# Single replacements in a nanobody against a mycobacterial PASTA domain

An aspartate, set in a loop just after a proline, supplies the only acidic side chain at this site on a PASTA domain protein from Mycobacterium. The binder is a nanobody of 118 residues. All structures and changes in binding described here come from computation, not experiment.

Target: MYGFTKFSQAQVDSPKPAGDVVGTNPPAGTTVPVDSVIELQVSRGNQFVMPDLSGMFWTDAEPRLRALGWTGVLDKGPDVDAGGSQHNRVVYQSPPAGSGVNRDGIITLKFGQ

Starting nanobody: QVQLVESGGGLVQPGGSLRLSCAASGFTISDYDMNWYRQVPGQGLEWVTSITYSGKTYYADSVKGRFTVSRDNPKSTVSLQMNSLKPEDTGVYYCMALPVYPSGGRHWGQGTQVTVSS

Here is the predicted structure of the unmutated complex.
């Protein structure tokens, strides 16, 4: 390998395992001079992926989040008139299902009434 | 062997459209929530959209109204229709399968590059 491309590292929040490279700056595929510095964006591994809690009873939703390693505070929003089938069941969550959530992040749930 | 393979990336002008595909092999996606993430230059891994095992869809605010996710469980594929593309949508798009049941494994694809440039 001729010449040297230098690397620096920055940690970023990510649901990927700690230590995984999740990106670069400049982006992968960019042509760079031999003496360029490329920043590797390295996962902190500090996020879990938000599950779909829709339809879970309120007594089940928080324990599931805690089992994923969540240590934050539950923000219970106002109950929502969503019909009898959704009584005491999650009808709203923030962050949305699939998003990355910091371990100590705020999660908002609203339940049906 | 479990694998997710993204395809359909490419170079497109601002305002253009692309359709990404994510094909699963070695497993079926019926018991998985399927997700799209992107690595944006200068930023970490950003969540884009999800489609749950039951078909509910969720979108990041930055893509709502422009992107549409869909799934075809019999074909073990997920698609992402991207319309009205902007330069800030440039990035490597990753498909991720998240198991509904804890005994399943999380799977990531290798990514497909999307470049929006005039």
């Amino acid at each position: 390998m001729y010449g040297f491309t230098k690397f620096s590292q920055a940690q970023v929040d990510s649901p990927k395992p700690a230590g995984d490279v999740v990106g670069t700056n400049p982006p992968a595929g960019t042509t760079v001079p031999v003496d360029s510095v490329i920043e590797l964006q390295v996962s902190r591994g500090n996020q879990f992926v938000m599950p779909d809690l829709s339809g879970m009873f309120w007594t089940d939703a928080e324990p599931r989040l805690r089992a994923l390693g969540w240590t934050g505070v539950l923000d219970k929003g106002p109950d929502v008139d969503a019909g009898g089938s959704q009584h005491n069941r999650v009808v709203y969550q923030s962050p949305p299902a699939g998003s990355g959530v910091n371990r100590d992040g705020i999660i908002t749930l609203k339940f049906g009434q | 062997q479990v694998q997710l393979v993204e395809s359909g990336g490419g170079l497109v002008q601002p305002g253009g459209s692309l359709r990404l595909s994510c094909a699963a092999s070695g497993f079926t996606i019926s018991d998985y929530d399927m997700n799209w993430y992107r690595q944006v230059p200068g930023q970490g891994l950003e969540w884009v959209t999800s489609i749950t095992y039951s078909g509910k869809t969720y979108y990041a605010d930055s893509v709502k109204g422009r992107f549409t996710v869909s799934r075809d469980n019999p074909k073990s594929t997920v698609s992402l229709q991207m319309n009205s593309l902007k330069p800030e949508d440039t990035g490597v798009y990753y498909c991720m399968a998240l198991p509904v049941y804890p005994s399943g494994g999380r799977h990531w694809g290798q990514g497909t590059q999307v470049t929006v440039s005039s």

Numbering runs sequentially along each chain rather than following an antibody scheme. Each variant makes one replacement in the nanobody and is compared with the baseline, the best design up to that point.

## 1. Asp33Tyr

Asp33, in CDR1, only grazes the target's Asp52. Tyrosine in its place is predicted to impair binding severely, and the model finds no reliable pose. Although the replacement removes a negative charge near another, the ring is probably too bulky for the space.

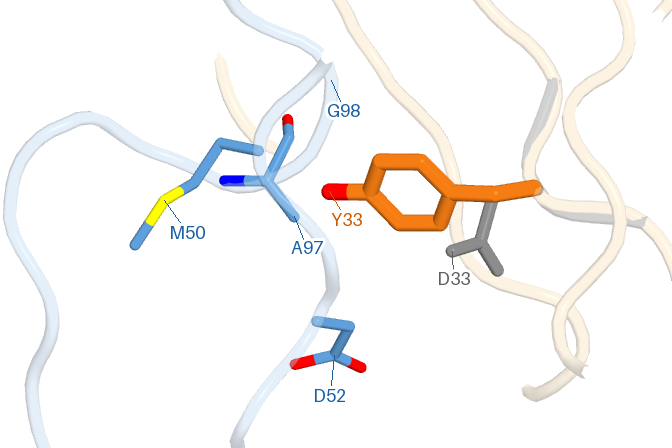
Asp33Tyr laid onto the baseline pose near target Met50, Asp52, Ala97 and Gly98, with the old side chain gray, the new one orange and the target's residues blue. Only one of the repeated predictions is pictured each time, with dashes for its possible hydrogen bonds; the text counts only contacts that most of the models share.

## 2. Leu98Gly

Leu98, in CDR3, packs against the target's Val49. With glycine here, the nanobody is far less likely to bind, by the model. No dependable complex emerges, plausibly because a hydrophobic contact disappears and the loop becomes more flexible.

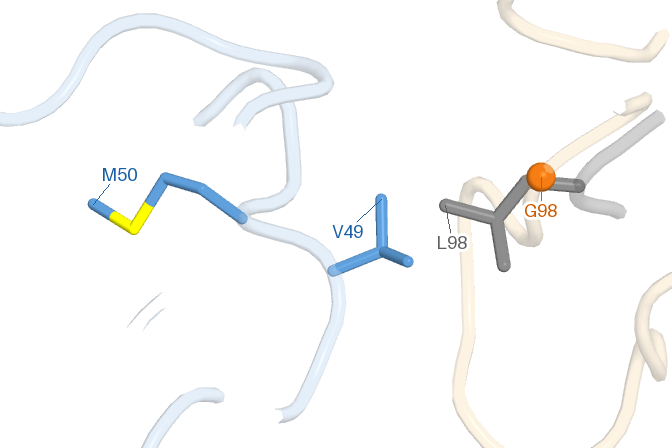
Leu98Gly beside target Val49 and Met50.

## 3. Val100Tyr

Val100, also in CDR3, hydrogen-bonds through its backbone to Arg64 in a target helix. The tyrosine variant underperforms in silico, and its placement is uncertain. A large ring may make it harder for the loop to present its backbone to the arginine.

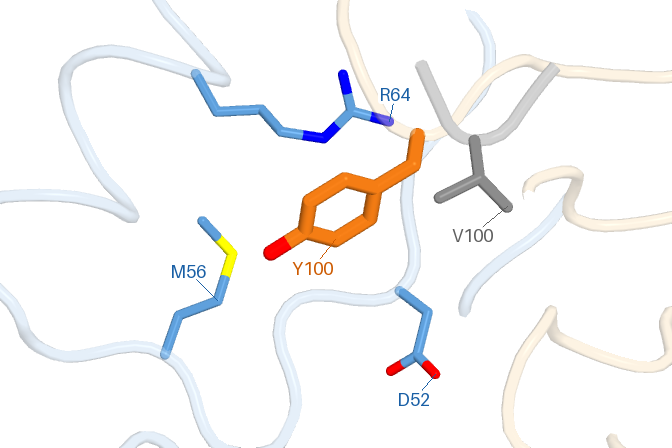
Val100Tyr with target Asp52, Met56 and Arg64.

## 4. Lys56Ala

Lys56, in CDR2, donates a hydrogen bond to the target's Ser54. Shortening it to alanine is predicted to be damaging and leaves no convincing pose. Alanine has neither the reach nor the amino group for that bond, which may account for the loss.

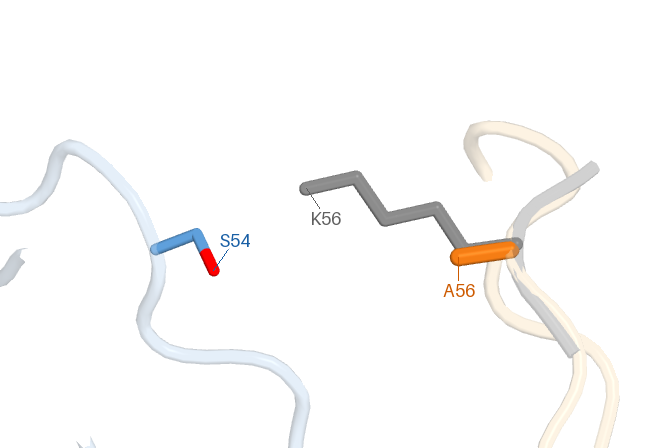
Lys56Ala near target Ser54.

## 5. Thr52Lys

The nanobody's Thr52, in CDR2, rests against the target's Asp52. The lysine variant is predicted to bind much worse, and the model cannot place it with confidence. Pairing opposite charges looks attractive, but there is probably too little room for so long a side chain.

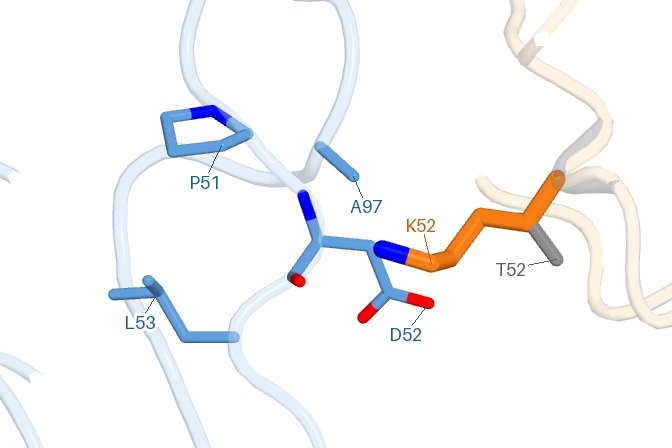
Thr52Lys laid onto the baseline pose near target Pro51, Asp52, Leu53 and Ala97.

## 6. Leu98Lys

Lysine replaces the CDR3 leucine that lies against the target's Val49. This is predicted to be highly damaging, with no settled binding geometry. Lysine keeps an aliphatic stem, but its charged tip is likely a poor match for a nonpolar surface.

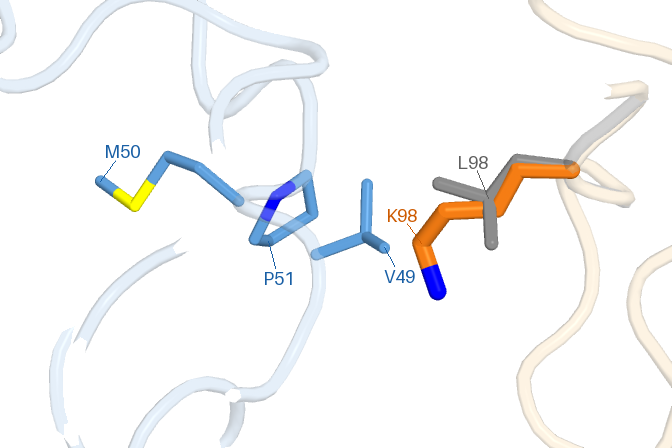
Leu98Lys laid onto the baseline pose near target Val49, Met50 and Pro51.

## 7. Arg106Gln

Arg106, in CDR3, forms a hydrogen bond with the backbone of the target's Pro15. Glutamine is predicted to improve binding. It gives up that bond and merely brushes the target's Val49, so the contacts do not explain the gain. Shedding a positive charge near the target's Lys16 is one possibility. Gln106 enters the baseline.

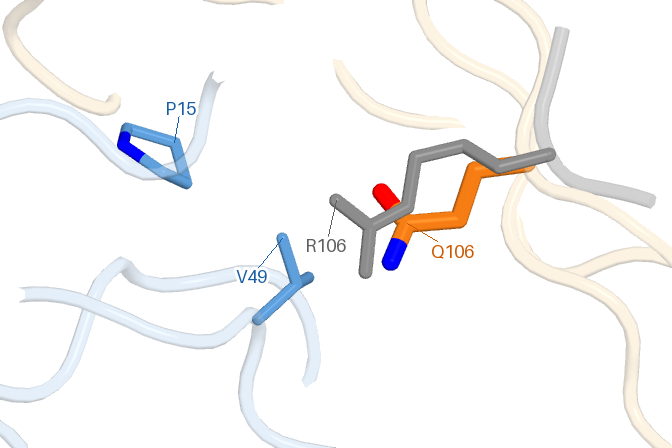
Arg106Gln with target Pro15 and Val49.

## 8. Leu98Pro

In the new baseline, Leu98 contacts both Val49 and Pro51 of the target. The proline variant underperforms badly in silico and yields no trustworthy pose. Proline is nonpolar, but it lacks leucine's reach and constrains the backbone. Together with glycine and lysine, it suggests that this patch needs a projecting hydrophobic side chain.

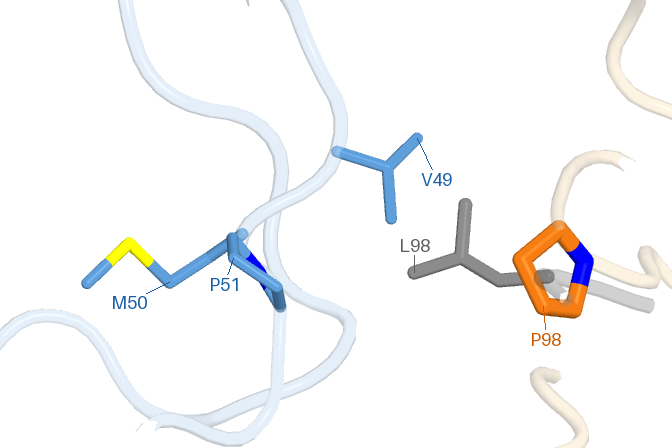
Leu98Pro laid onto the baseline pose near target Val49, Met50 and Pro51.

## 9. Tyr53Trp

Tyr53, in CDR2, makes only marginal contact with the target's Asp52. With tryptophan, the nanobody is more likely to bind, by the model. The indole has no persistent partner on the target in this variant, so the source of the benefit is unclear. Trp53 is carried forward alongside Gln106.

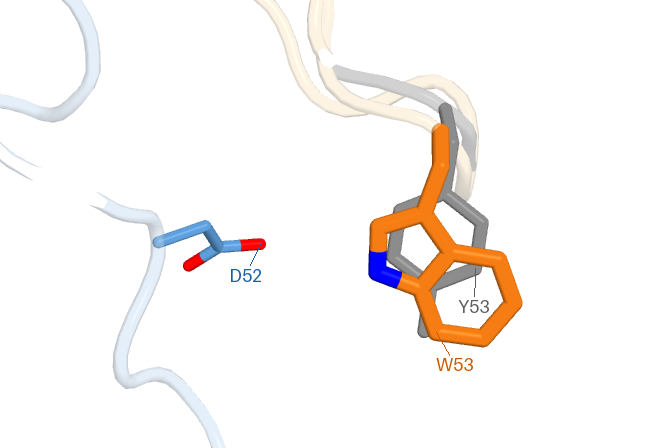
Tyr53Trp near target Asp52.

## 10. Thr52Asn

The nanobody's Thr52 now lightly touches the target's Asp52 and Ala97. Asparagine is predicted to impair binding. It does hydrogen-bond to Asp52, as does the nanobody's Tyr58, and Leu98 gains contact with the target's Pro51. However, Tyr58 leaves the target's Pro96, and framework Leu45 leaves the target's Val22. Accommodating the longer side chain may cost more than the new bonds return.

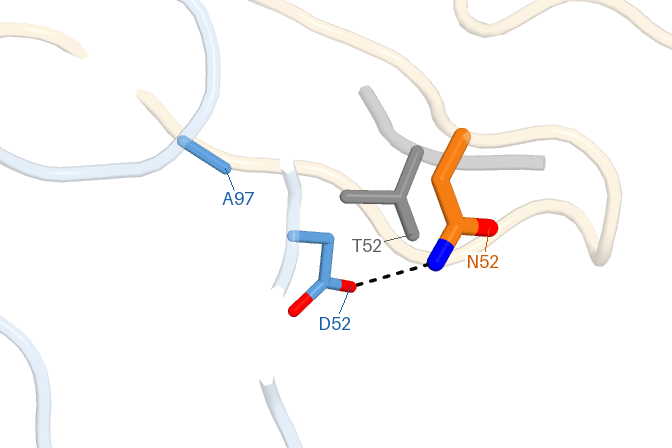
Thr52Asn with target Asp52 and Ala97.

## 11. Ser50His

Ser50, in CDR2, hydrogen-bonds to the backbone of the target's Ala97. The histidine variant is predicted to bind worse. Its ring lies against target Ala97 and Gly98 without making that bond, while the nanobody's Tyr58 trades packing on Pro96 for a hydrogen bond to the target's Asp52. A small hydroxyl appears to suit this close approach better.

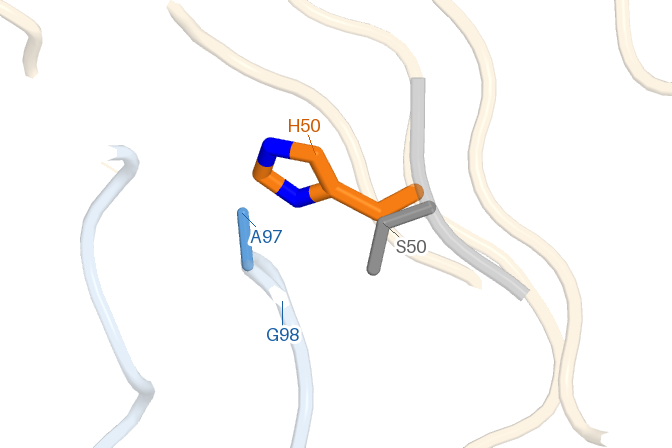
Ser50His with target Ala97 and Gly98.

## 12. Thr52Ser

Serine removes a methyl group from Thr52, which skims the target's Asp52 and Ala97. The replacement is predicted to be tolerated, without clear gain. Ser52 packs against and hydrogen-bonds to the target's Asp52, and the nanobody's Asp33 and Tyr58 also bond to that residue. These extra polar contacts may only repay the cost of displacing water. The baseline keeps threonine.

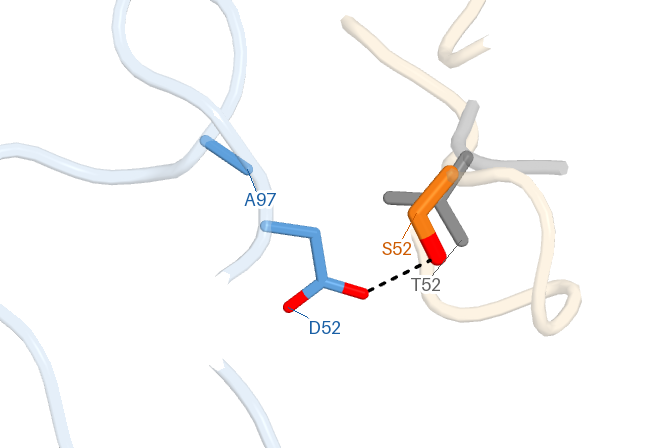
Thr52Ser with target Asp52 and Ala97.

## 13. Val100Ala

Alanine replaces the CDR3 valine whose backbone bonds to the target's Arg64. The variant is about as likely to bind as the baseline, by the model, and is not adopted. The bond survives, as suits an interaction made by the main chain. Given the tyrosine result, this position seems to accept a smaller side chain more readily than a larger one.

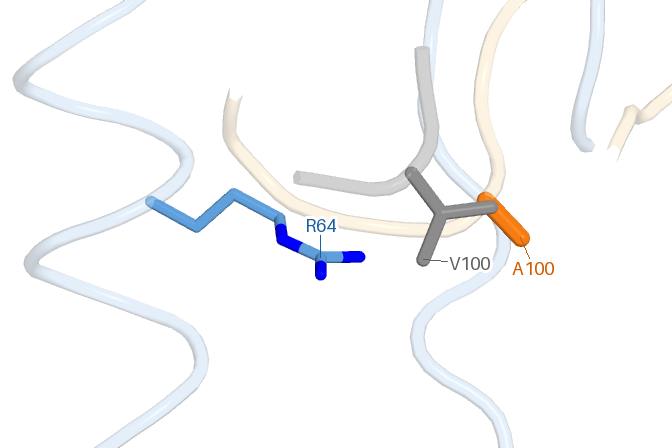
Val100Ala with target Arg64.

## 14. Gln106Thr

Gln106 sits at the fringe of the target's Pro15 and Val49. Threonine performs about equally in silico, so glutamine stays. Thr106 makes no lasting target contact, although Leu98 gains packing on the target's Pro51 and the backbone of Pro99 bonds to the target's Arg64. The likeness of these neutral residues suggests that the earlier gain comes from removing arginine.

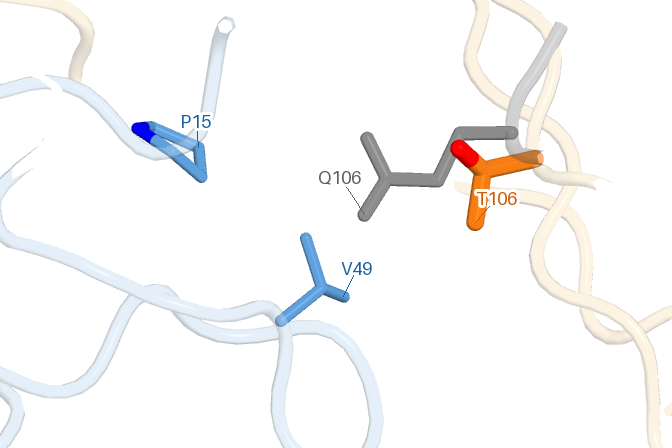
Gln106Thr with target Pro15 and Val49.

## 15. Thr52Gly

Glycine removes the side chain of Thr52, and with it the light contact that side chain makes near the target's Asp52 and Ala97. This is predicted to be advantageous. Gly52 itself hardly touches the target, but the nanobody's Asp33 now packs against Asp52 and hydrogen-bonds to its backbone, despite their like charges. In the framework, Tyr37 loses contact with target Pro15 and Gly100, and Gln39 loses its bond to target Gln41. The vacated space probably lets CDR1 and CDR2 settle closer around the aspartate. Gly52 joins the baseline.

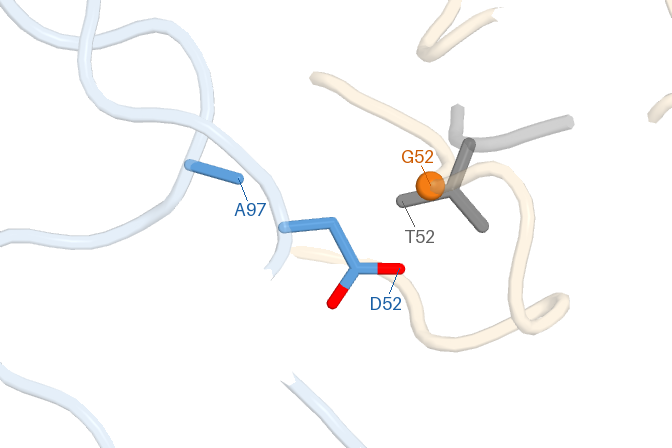
Thr52Gly with target Asp52 and Ala97.

## 16. Asn35Gln

Asn35, in CDR1, is barely within reach of the target's Ala97 and Gly98. Lengthening it to glutamine is predicted to leave binding essentially unchanged. Gln35 packs against Gly98, and the nanobody's Ser50 against Ala97, but these small additions seem to matter little. Asparagine is retained.

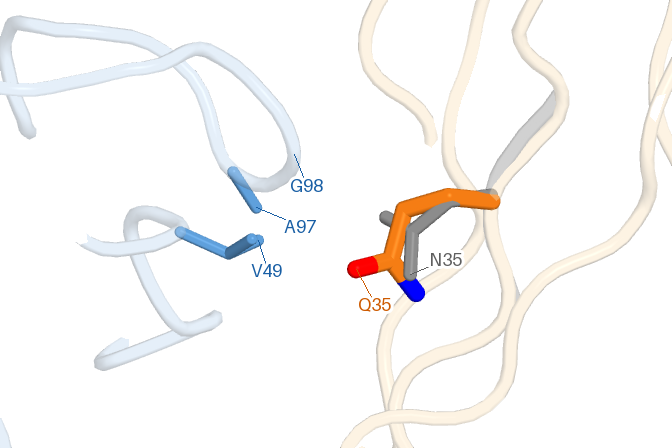
Asn35Gln with target Val49, Ala97 and Gly98.

## 17. Tyr58Glu

Tyr58, in CDR2, hydrogen-bonds to the target's Asp52 and Gln93 and packs against both, as well as Pro96 and Ala97. Glutamate is predicted to be tolerated but brings no advantage, and is not kept. Of those partners, it retains only Pro96. The nanobody's Tyr37 regains target Pro15 and Gly100, while Gln39, Trp47 and Trp53 each lose an interaction. A slight repositioning may compensate, showing that a well-connected residue need not be indispensable.

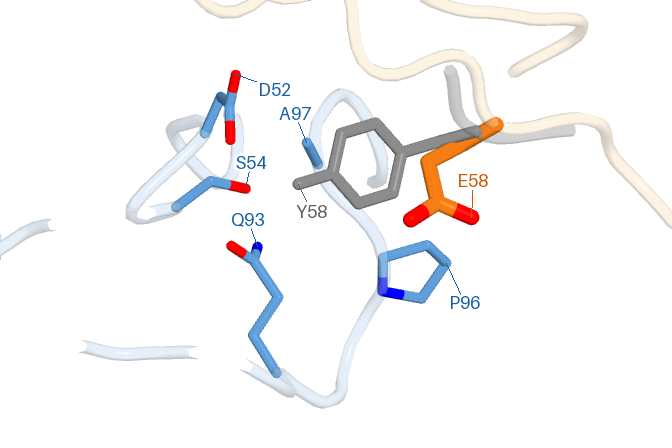
Tyr58Glu with target Asp52, Ser54, Gln93, Pro96 and Ala97.

## 18. Asn35Ser

Serine shortens Asn35, at the edge of the target's Ala97 and Gly98. The variant is predicted to bind about as well as the baseline, which stands. Ser35 only grazes Gly98. In the framework, Tyr37 and Leu45 gain packing while Gln39 and Trp47 lose contacts. As with glutamine, the result suggests that the length of this polar side chain matters little.

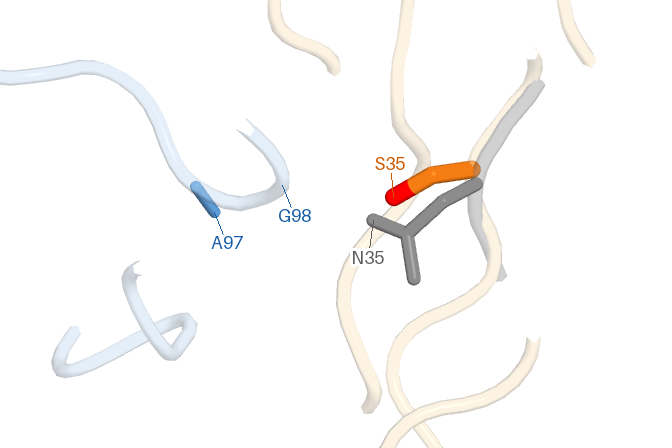
Asn35Ser with target Ala97 and Gly98.

## 19. Gly52Tyr

Tyrosine replaces the nanobody's Gly52, which lies just within reach of the target's Asp52. The variant is much less likely to bind, by the model, and has no reliable pose. Crowding would fit the whole series here: glycine is favored, serine and threonine are comparable, asparagine is worse, and lysine and tyrosine are strongly disfavored.

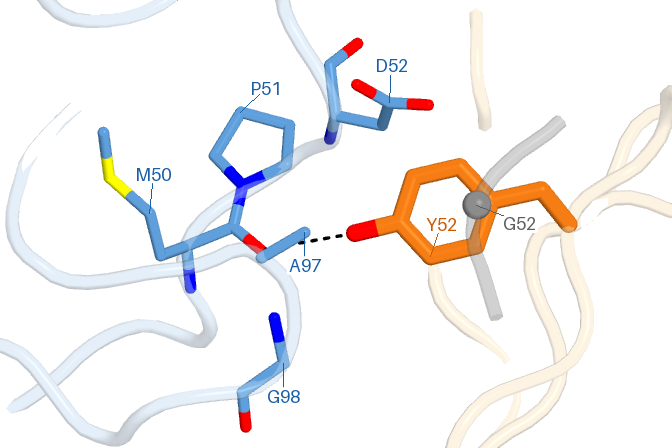
Gly52Tyr laid onto the baseline pose near target Met50, Pro51, Asp52, Ala97 and Gly98.

## The resulting design and what the target favors

The best design is variant 15, which combines Arg106Gln, Tyr53Trp and Thr52Gly. It is predicted to bind far better than the starting nanobody, with a confidently modelled interface.

Final nanobody: QVQLVESGGGLVQPGGSLRLSCAASGFTISDYDMNWYRQVPGQGLEWVTSIGWSGKTYYADSVKGRFTVSRDNPKSTVSLQMNSLKPEDTGVYYCMALPVYPSGGQHWGQGTQVTVSS

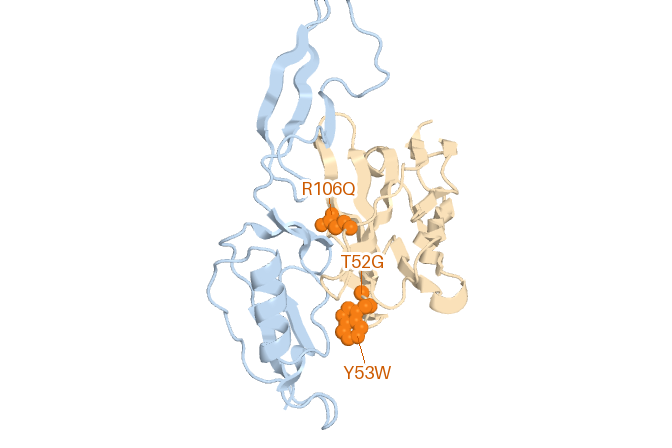
The whole final complex, with the target pale blue, the nanobody pale orange and the side chains that differ from the start as orange spheres.

Around the target's Asp52, the predictions favor a close fit. Glycine at nanobody position 52 appears to leave room for Asp33, Trp53, Ser54 and Tyr58 to hydrogen-bond with the aspartate's side chain or backbone. Tryptophan is preferred to tyrosine at 53, and in the final model it also packs against the target's Met56. Nearby, the predictions favor a small hydroxyl at 50 for the backbone of target Ala97, and a long donor at 56, where lysine ends up bonded to the backbone of target Val91.

In CDR3, they favor leucine at 98 against the target's Val49 and Pro51, a compact side chain at 100, where the backbone meets the target's Arg64, and a neutral polar residue at 106. The framework also carries much of the modelled interface, although no variant tests it: Trp47 covers target Pro96 to Ser99, Leu45 and Trp108 pack against target Lys16, and Tyr37, Gln39, Gly42 and Gly44 add hydrogen bonds.

Positions 35 and 58 tolerate the replacements tried. The predictions argue against large rings at 33, 50 and 100, anything larger than threonine at 52, trimming Lys56, and glycine, proline or lysine at 98. They give no reason to add a hydrogen bond or an opposite charge at the expense of fit.